Sequence changes in a nanobody designed against a Moorena mRNA interferase

Target, the mRNA interferase from Moorena: MVAIPKQFEVYLVCLDPTIGFEIKKTRPCVIISPNEMNKYIKTVIIAPMTTAKRNYPTRVNLTFKGKEAQVVLDQIRTIDKSRLINKLGKLPEEIGNQVVDTLVEMFSRD

Starting nanobody, numbered sequentially along the chain: QVQLQESGGGLVQAGGSLRLSCAASGRLDNVILVGWFRQAPGKEREFVAAIFTGSGRTKYVDSVKGRFTISRDNSKNTVYLEMNSLKPEDTAVYYCGALEIPFGEIDIEKDYDYWGQGTQVTVSS

Folding the sequences together gives this model.
Amino acid sequence: MVAIPKQFEVYLVCLDPTIGFEIKKTRPCVIISPNEMNKYIKTVIIAPMTTAKRNYPTRVNLTFKGKEAQVVLDQIRTIDKSRLINKLGKLPEEIGNQVVDTLVEMFSRD
Amino acid sequence: QVQLQESGGGLVQAGGSLRLSCAASGRLDNVILVGWFRQAPGKEREFVAAIFTGSGRTKYVDSVKGRFTISRDNSKNTVYLEMNSLKPEDTAVYYCGALEIPFGEIDIEKDYDYWGQGTQVTVSS
Repeated sequence: MVAIPKQFEVYLVCLDPTIGFEIKKTRPCVIISPNEMNKYIKTVIIAPMTTAKRNYPTRVNLTFKGKEAQVVLDQIRTIDKSRLINKLGKLPEEIGNQVVDTLVEMFSRD
Repeated sequence: QVQLQESGGGLVQAGGSLRLSCAASGRLDNVILVGWFRQAPGKEREFVAAIFTGSGRTKYVDSVKGRFTISRDNSKNTVYLEMNSLKPEDTAVYYCGALEIPFGEIDIEKDYDYWGQGTQVTVSS
């Protein structure tokens, strides 16, 4: 049985168009969906990670596994849990807090 | 910062078996994928098989499915390629490659960060 993914865990994610057929294209992503969703629903909500540095308010900077990276909150998406290949780690608590604060601001009323 | 050393190559008759080893050393904390590739004379290097270090999930090129098995010994930082029912077409220099955590889209059949020196496999009729 695959462990239930937790909020702010980082996974290598399969991006290929057909689920379960072949793994070819992959990218690291952080789970942003809450643990209640992650426990009961077949999908999770993710944000990709990148080393490209853009000065956008929707990006959260961090050092992860010795590399400077950004969590890309302007590119969130829903994926099937079967696309989660490897757990790579988890965001530090303070970075997770920044992710949540940024998401709240992004979706606040104009 | 990752070094890879292949071993186990040699001369074998068609139908025979070999086991290749890829020993990894250095800073392995961020290695998430190890793959085997091969290059026959006059051809480009081609993907053979890969294993994800966390999940243990594997992928094979169609021409080796059912004949080759990739596996990993976590305690020794070594990845194996068990090659059975070998054919003359399997003759090549076999290379292992390792991929660290990427921060963009990658193709697991091509985009590796570190490579070994290779080990020769020769399959005679």

Nothing here is measured: all structures and effects on binding are model predictions.

1. I32V+G104E is predicted to bind more tightly than the starting nanobody and becomes the template, the design on which further changes are made. In CDR1, Val32 trades the isoleucine's contact with target Leu88 for one with Leu12, and its backbone hydrogen-bonds to target Asn86. In CDR3, Glu104 only grazes the target, as glycine did. Binder Arg57 also gains a hydrogen bond to the target's Ser82 backbone. Neither change can be credited separately.

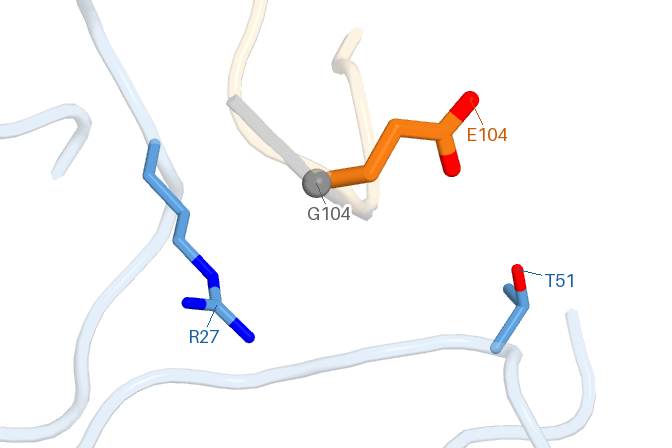
G104E beside target Arg27 and Thr51, with the old side chain gray, the new one orange and target residues blue. The close-ups each come from a single predicted structure, whose polar contacts are dashed; a bond that most other predictions lack is treated as absent in the text.

2. E104Q is predicted to boost binding and is carried forward. The amide removes a negative charge but, like glutamate, merely brushes target Thr26 and Arg27. Neighboring Glu105 regains a contact with target Leu15, yet the contacts offer no clear explanation.

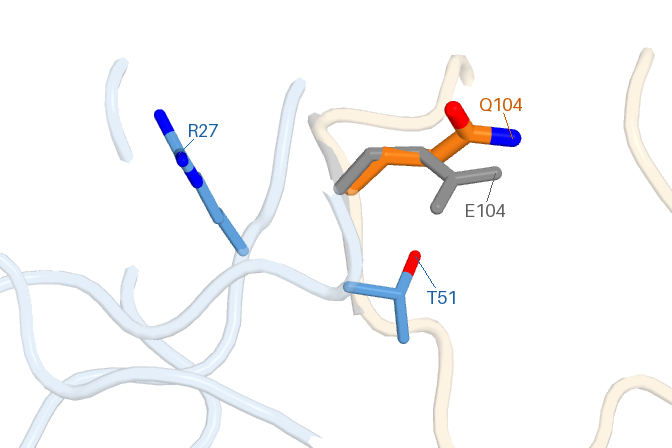
E104Q with target Arg27 and Thr51.

3. With R57Y+F103L+Q104E+I108V, predicted binding tightens, giving a new template. Leu103 keeps target Lys67 and Ala69 but gives up Phe64 and Thr51, while Glu104 now hydrogen-bonds to target Thr50 and Thr51. The smaller residue at 103 may leave room for this, although no change is isolated. In CDR2, Tyr57 loses the bond to target Ser82 and lies against Ile23 and Ile85. Val108 preserves the isoleucine's contacts.

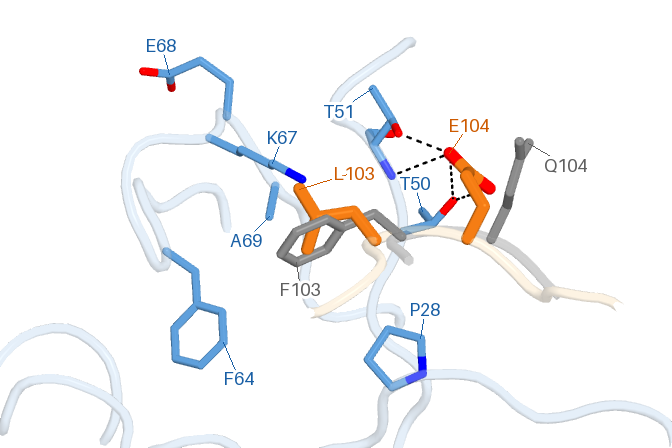
F103L and Q104E with target Thr50, Thr51, Phe64, Lys67 and Ala69.

4. G54N+E105D+D107I+V108F is predicted to bind far more weakly, and the template stands. The model cannot place this mutant reliably. In the template, Gly54 bonds to target Asn86, Glu105 and Asp107 flank target Lys25, and Val108 lies along target Ile23 and Lys24. Shortening one acid, removing another and adding a bulky ring could each disturb CDR3.

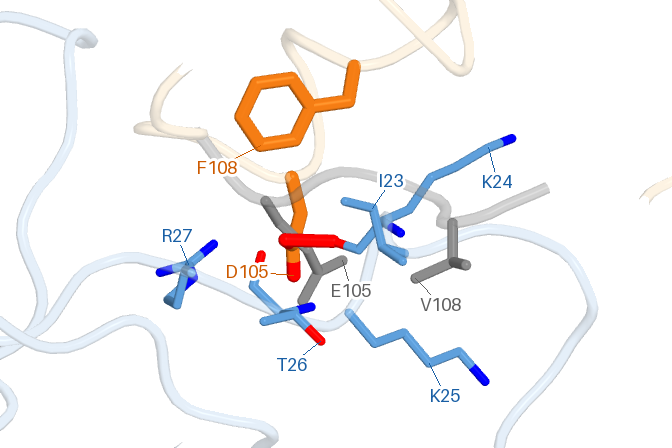
E105D and V108F with target Ile23, Lys24 and Lys25.

5. V32A+E105D is predicted to diminish binding sharply and is set aside. No dependable complex emerges. Alanine offers less surface to target Leu12 than valine does, and aspartate may be too short to keep the salt bridge from Glu105 to target Lys25.

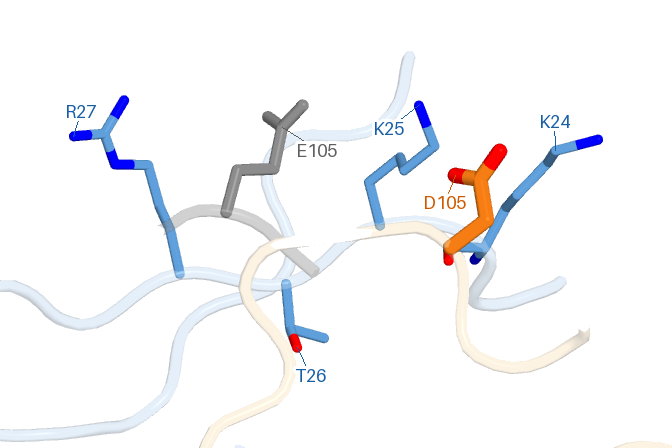
E105D, laid onto the template's pose, with target Lys24, Lys25, Thr26 and Arg27.

6. For D107Y+V108D, the prediction is much weaker binding, so the template is kept. The nanobody shifts on the target. Tyr107 leaves target Lys25 and only skims Arg27, while Asp108 loses the valine's contact with target Ile23 and its backbone bond to Lys24. A carboxylate is probably a poor partner for the nonpolar Ile23.

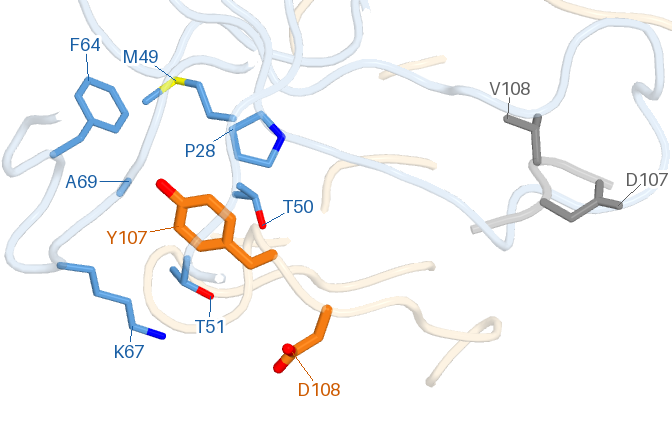
D107Y and V108D, with the template laid onto the new pose and target Met49, Thr51, Phe64 and Lys67 drawn.

7. F52W+S55N is predicted to bind much more weakly and is dropped. In CDR2, Phe52 sits among target Leu12, Ile23, Thr26 and Ile85, and the larger tryptophan loses Leu12. Asn55 still touches target Ile85 but lacks the serine's backbone hydrogen bonds to Ile85 and Asn86. Either enlargement may unseat the loop.

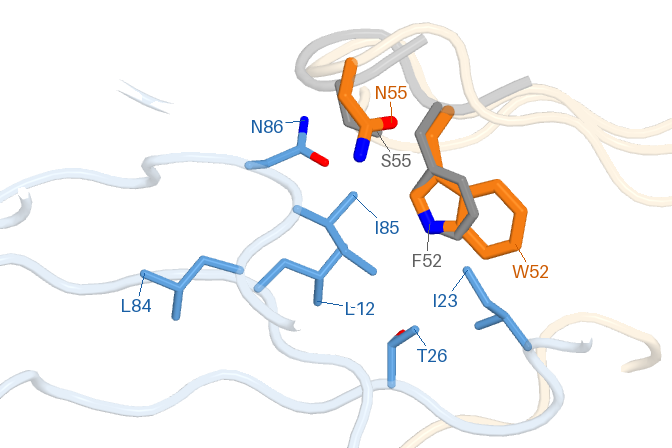
F52W and S55N with target Leu12, Ile23, Ile85 and Asn86.

8. F52V greatly diminishes predicted binding, leaving the template unchanged. Valine touches only target Asn86, abandoning the largely nonpolar patch covered by the ring, and binder Val32 also loses its hold. Together with the tryptophan mutant, this suggests that the site suits the size and shape of phenylalanine.

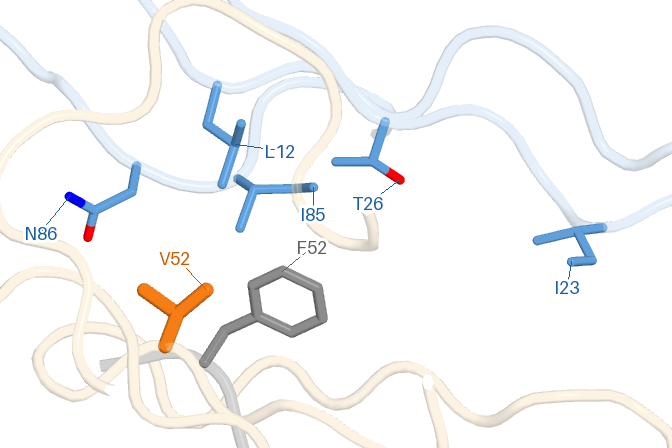
F52V with target Leu12, Ile23, Thr26, Ile85 and Asn86.

9. G54N+Y57R is predicted to bind more tightly and takes over as the template. Asn54 keeps the backbone bond to target Asn86 and adds a hydrogen bond to the Lys87 backbone. Arg57 contacts target Ile23 and Ile85, as tyrosine did, and restores the bond to Ser82. Binder Ser55 gains a bond to Asn86, though Val32 and Thr53 lose theirs, and Glu109 forms a salt bridge with target Lys24. Polar side chains reaching the target's backbone plausibly account for the gain.

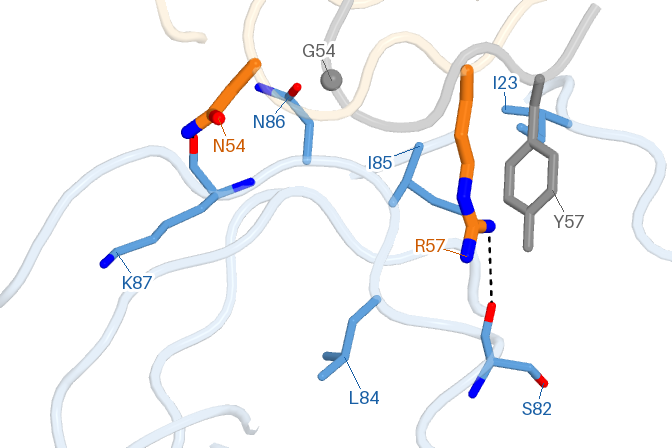
G54N and Y57R with target Ile23, Ser82, Ile85, Asn86 and Lys87.

10. I101L+P102H is predicted to leave binding about the same and is not adopted. In CDR3, Leu101 retains target Lys65 and Leu88 and also reaches Phe64 and Lys67. His102 gives up the proline's contact with target Leu12, and binder Leu103 loses a backbone bond to target Thr51. The gains and losses may cancel.

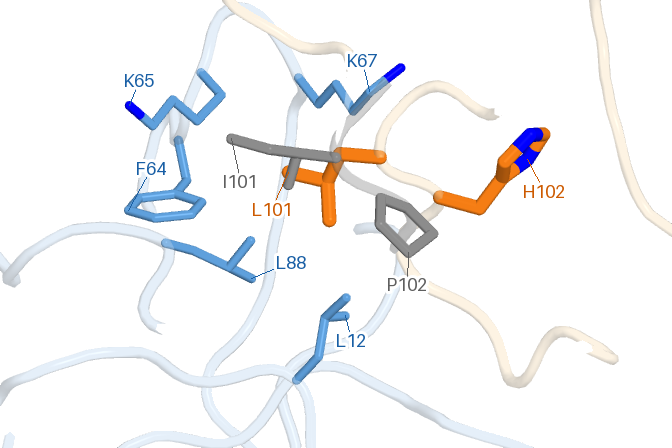
I101L and P102H with target Leu12, Phe64, Lys65, Lys67 and Leu88.

11. With T53Q+P102H, predicted binding is essentially unchanged, and the template stays. Gln53, like threonine, hardly meets target Asn86. His102 again loses target Leu12, now without Leu101 to compensate, which suggests that the proline's contact is dispensable.

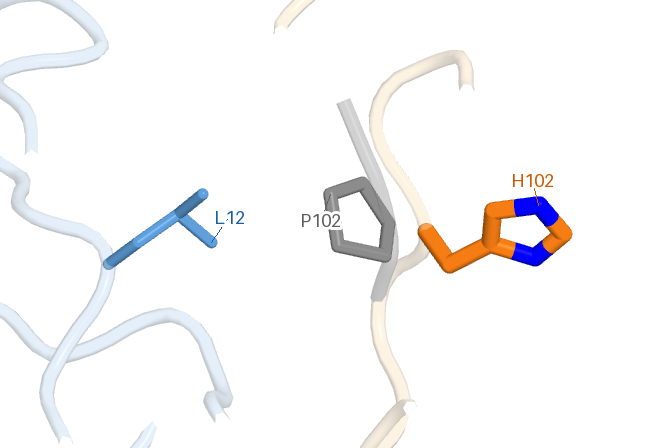
P102H with target Leu12.

12. T53I+R57S+K59F+D107S is predicted to diminish binding severely and is discarded. Its placement on the target is uncertain. Position 53 is peripheral, but the other changes remove the side chains that link Arg57 to target Ser82 and Ile85, Lys59 to target Glu22, and Asp107 to target Lys24. Lost charge pairing is a likely contributor.

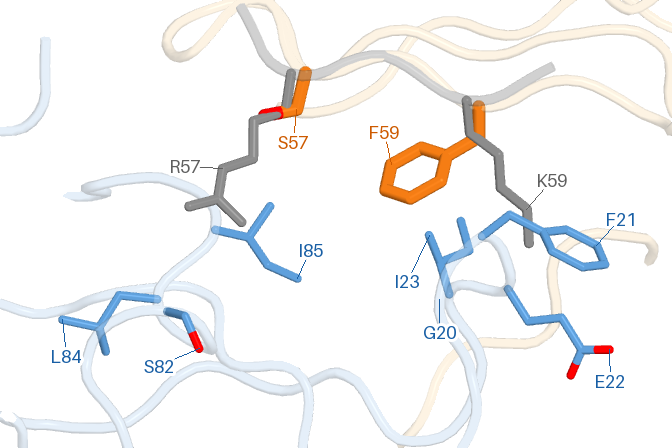
R57S and K59F with target Glu22, Ile23, Ser82 and Ile85.

13. L103H+E105L+I106W+E109D is predicted to bind far more weakly and is not retained. The model settles on no trustworthy arrangement. The changes put a polar ring where Leu103 meets target Met49 and Ala69, remove the acid beside target Lys25, add bulk where the Ile106 backbone pairs with target Thr26, and shorten the acid facing target Lys24. Their effects cannot be separated.

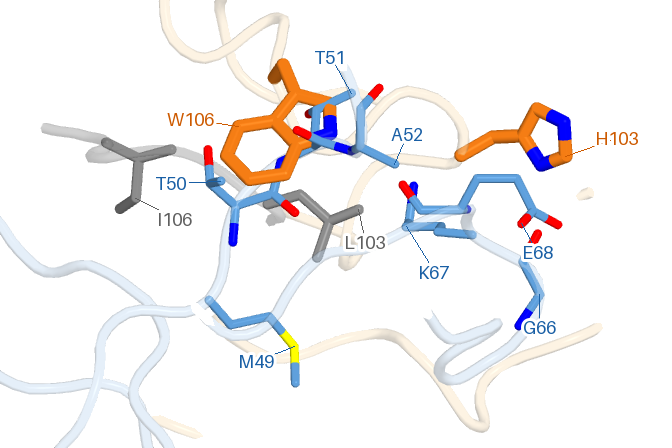
L103H and I106W, laid onto the template's pose, with target Met49, Thr50, Thr51 and Lys67.

14. For N54F+I101L+I106K+E109S, predicted binding is much weaker, and the template remains. Phe54 rests on target Asn86 without the asparagine's hydrogen bonds, and Ser109 loses the salt bridge to target Lys24. Lys106 keeps the backbone pairing with target Thr26 but brings positive charge toward a lysine-rich stretch. Leu101 still contacts target Lys65 and Leu88 and is tolerated in mutant 10, so the other changes are likelier causes.

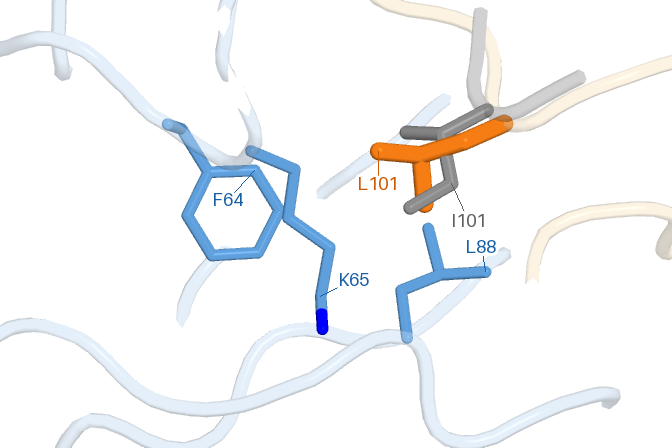
I101L with target Phe64, Lys65 and Leu88.

15. D107Y is predicted to diminish binding greatly and is rejected. No reliable binding mode is found. Tyrosine cannot replace the salt bridge from Asp107 to target Lys24. Isoleucine and serine here also appear only in much weaker mutants, so the acid probably matters, though only this mutant isolates the position.

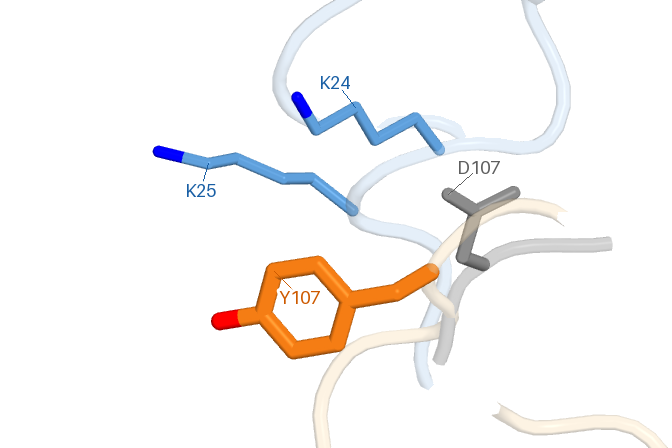
D107Y with target Lys24 and Lys25.

16. I101E is predicted to bind much more weakly, and the template is unchanged. Glutamate keeps contact with target Lys65 and Leu88 and even forms a salt bridge with Lys65, but binder Val32, Phe52 and Asn54 lose contacts nearby. Since isoleucine and leucine both serve here, the cost of placing a charge against Leu88 may outweigh the new ion pair.

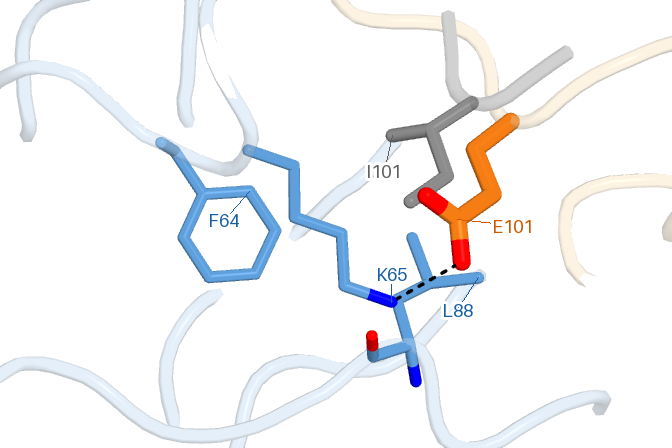
I101E with target Phe64, Lys65 and Leu88.

17. S55N+E105D sharply diminishes predicted binding and is not kept. The model cannot position the nanobody with confidence. In the template, Ser55 hydrogen-bonds to target Ile85 and Asn86, and Glu105 lies against target Lys25. Each change occurs only in much weaker mutants, but neither is tested alone.

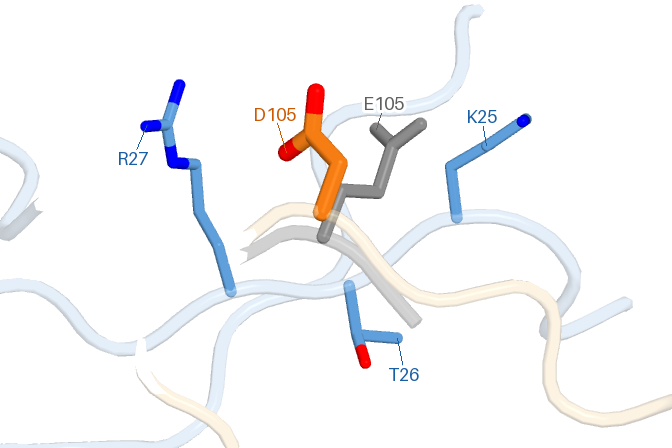
E105D with target Lys25, Thr26 and Arg27.

The best design is mutant 9, which differs from the start by I32V+G54N+F103L+G104E+I108V. It is predicted to bind far more tightly than the starting nanobody, and its interface is modelled with confidence.

Final nanobody: QVQLQESGGGLVQAGGSLRLSCAASGRLDNVVLVGWFRQAPGKEREFVAAIFTNSGRTKYVDSVKGRFTISRDNSKNTVYLEMNSLKPEDTAVYYCGALEIPLEEIDVEKDYDYWGQGTQVTVSS

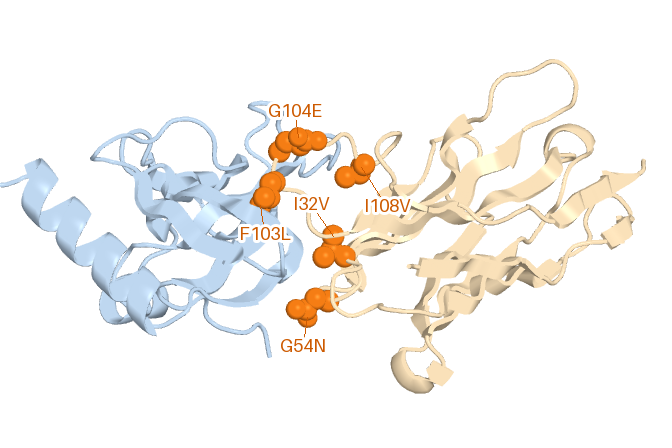
The final complex, with the target pale blue, the binder pale orange and side chains that differ from the start as orange spheres.

On this target, the predictions favor a binder whose CDR2 covers the nonpolar patch of Leu12, Ile23 and Ile85 with Phe52. Around that ring, binder Asn54, Ser55 and Arg57 supply hydrogen bonds to target Ser82 and Ile85 through Lys87, while Lys59 pairs with target Glu22. CDR3 runs along target Lys24 to Thr26, held by backbone bonds from Ile106 and Val108 and by acidic side chains, most clearly Asp107, with Glu105 and Glu109 alongside. Aliphatic residues suit binder positions 101, against target Leu88, and 108, against target Ile23, and leucine serves at 103, near target Met49 and Ala69. Binder positions 53 and 102 appear tolerant, and the preference at 104 seems to depend on its neighbors.

The predictions most clearly disfavor valine at 52, glutamate at 101 and tyrosine at 107. On the weaker evidence of combined changes, they also argue against tryptophan at 52, asparagine at 55, aspartate at 105, and a bulky or charged residue at 108.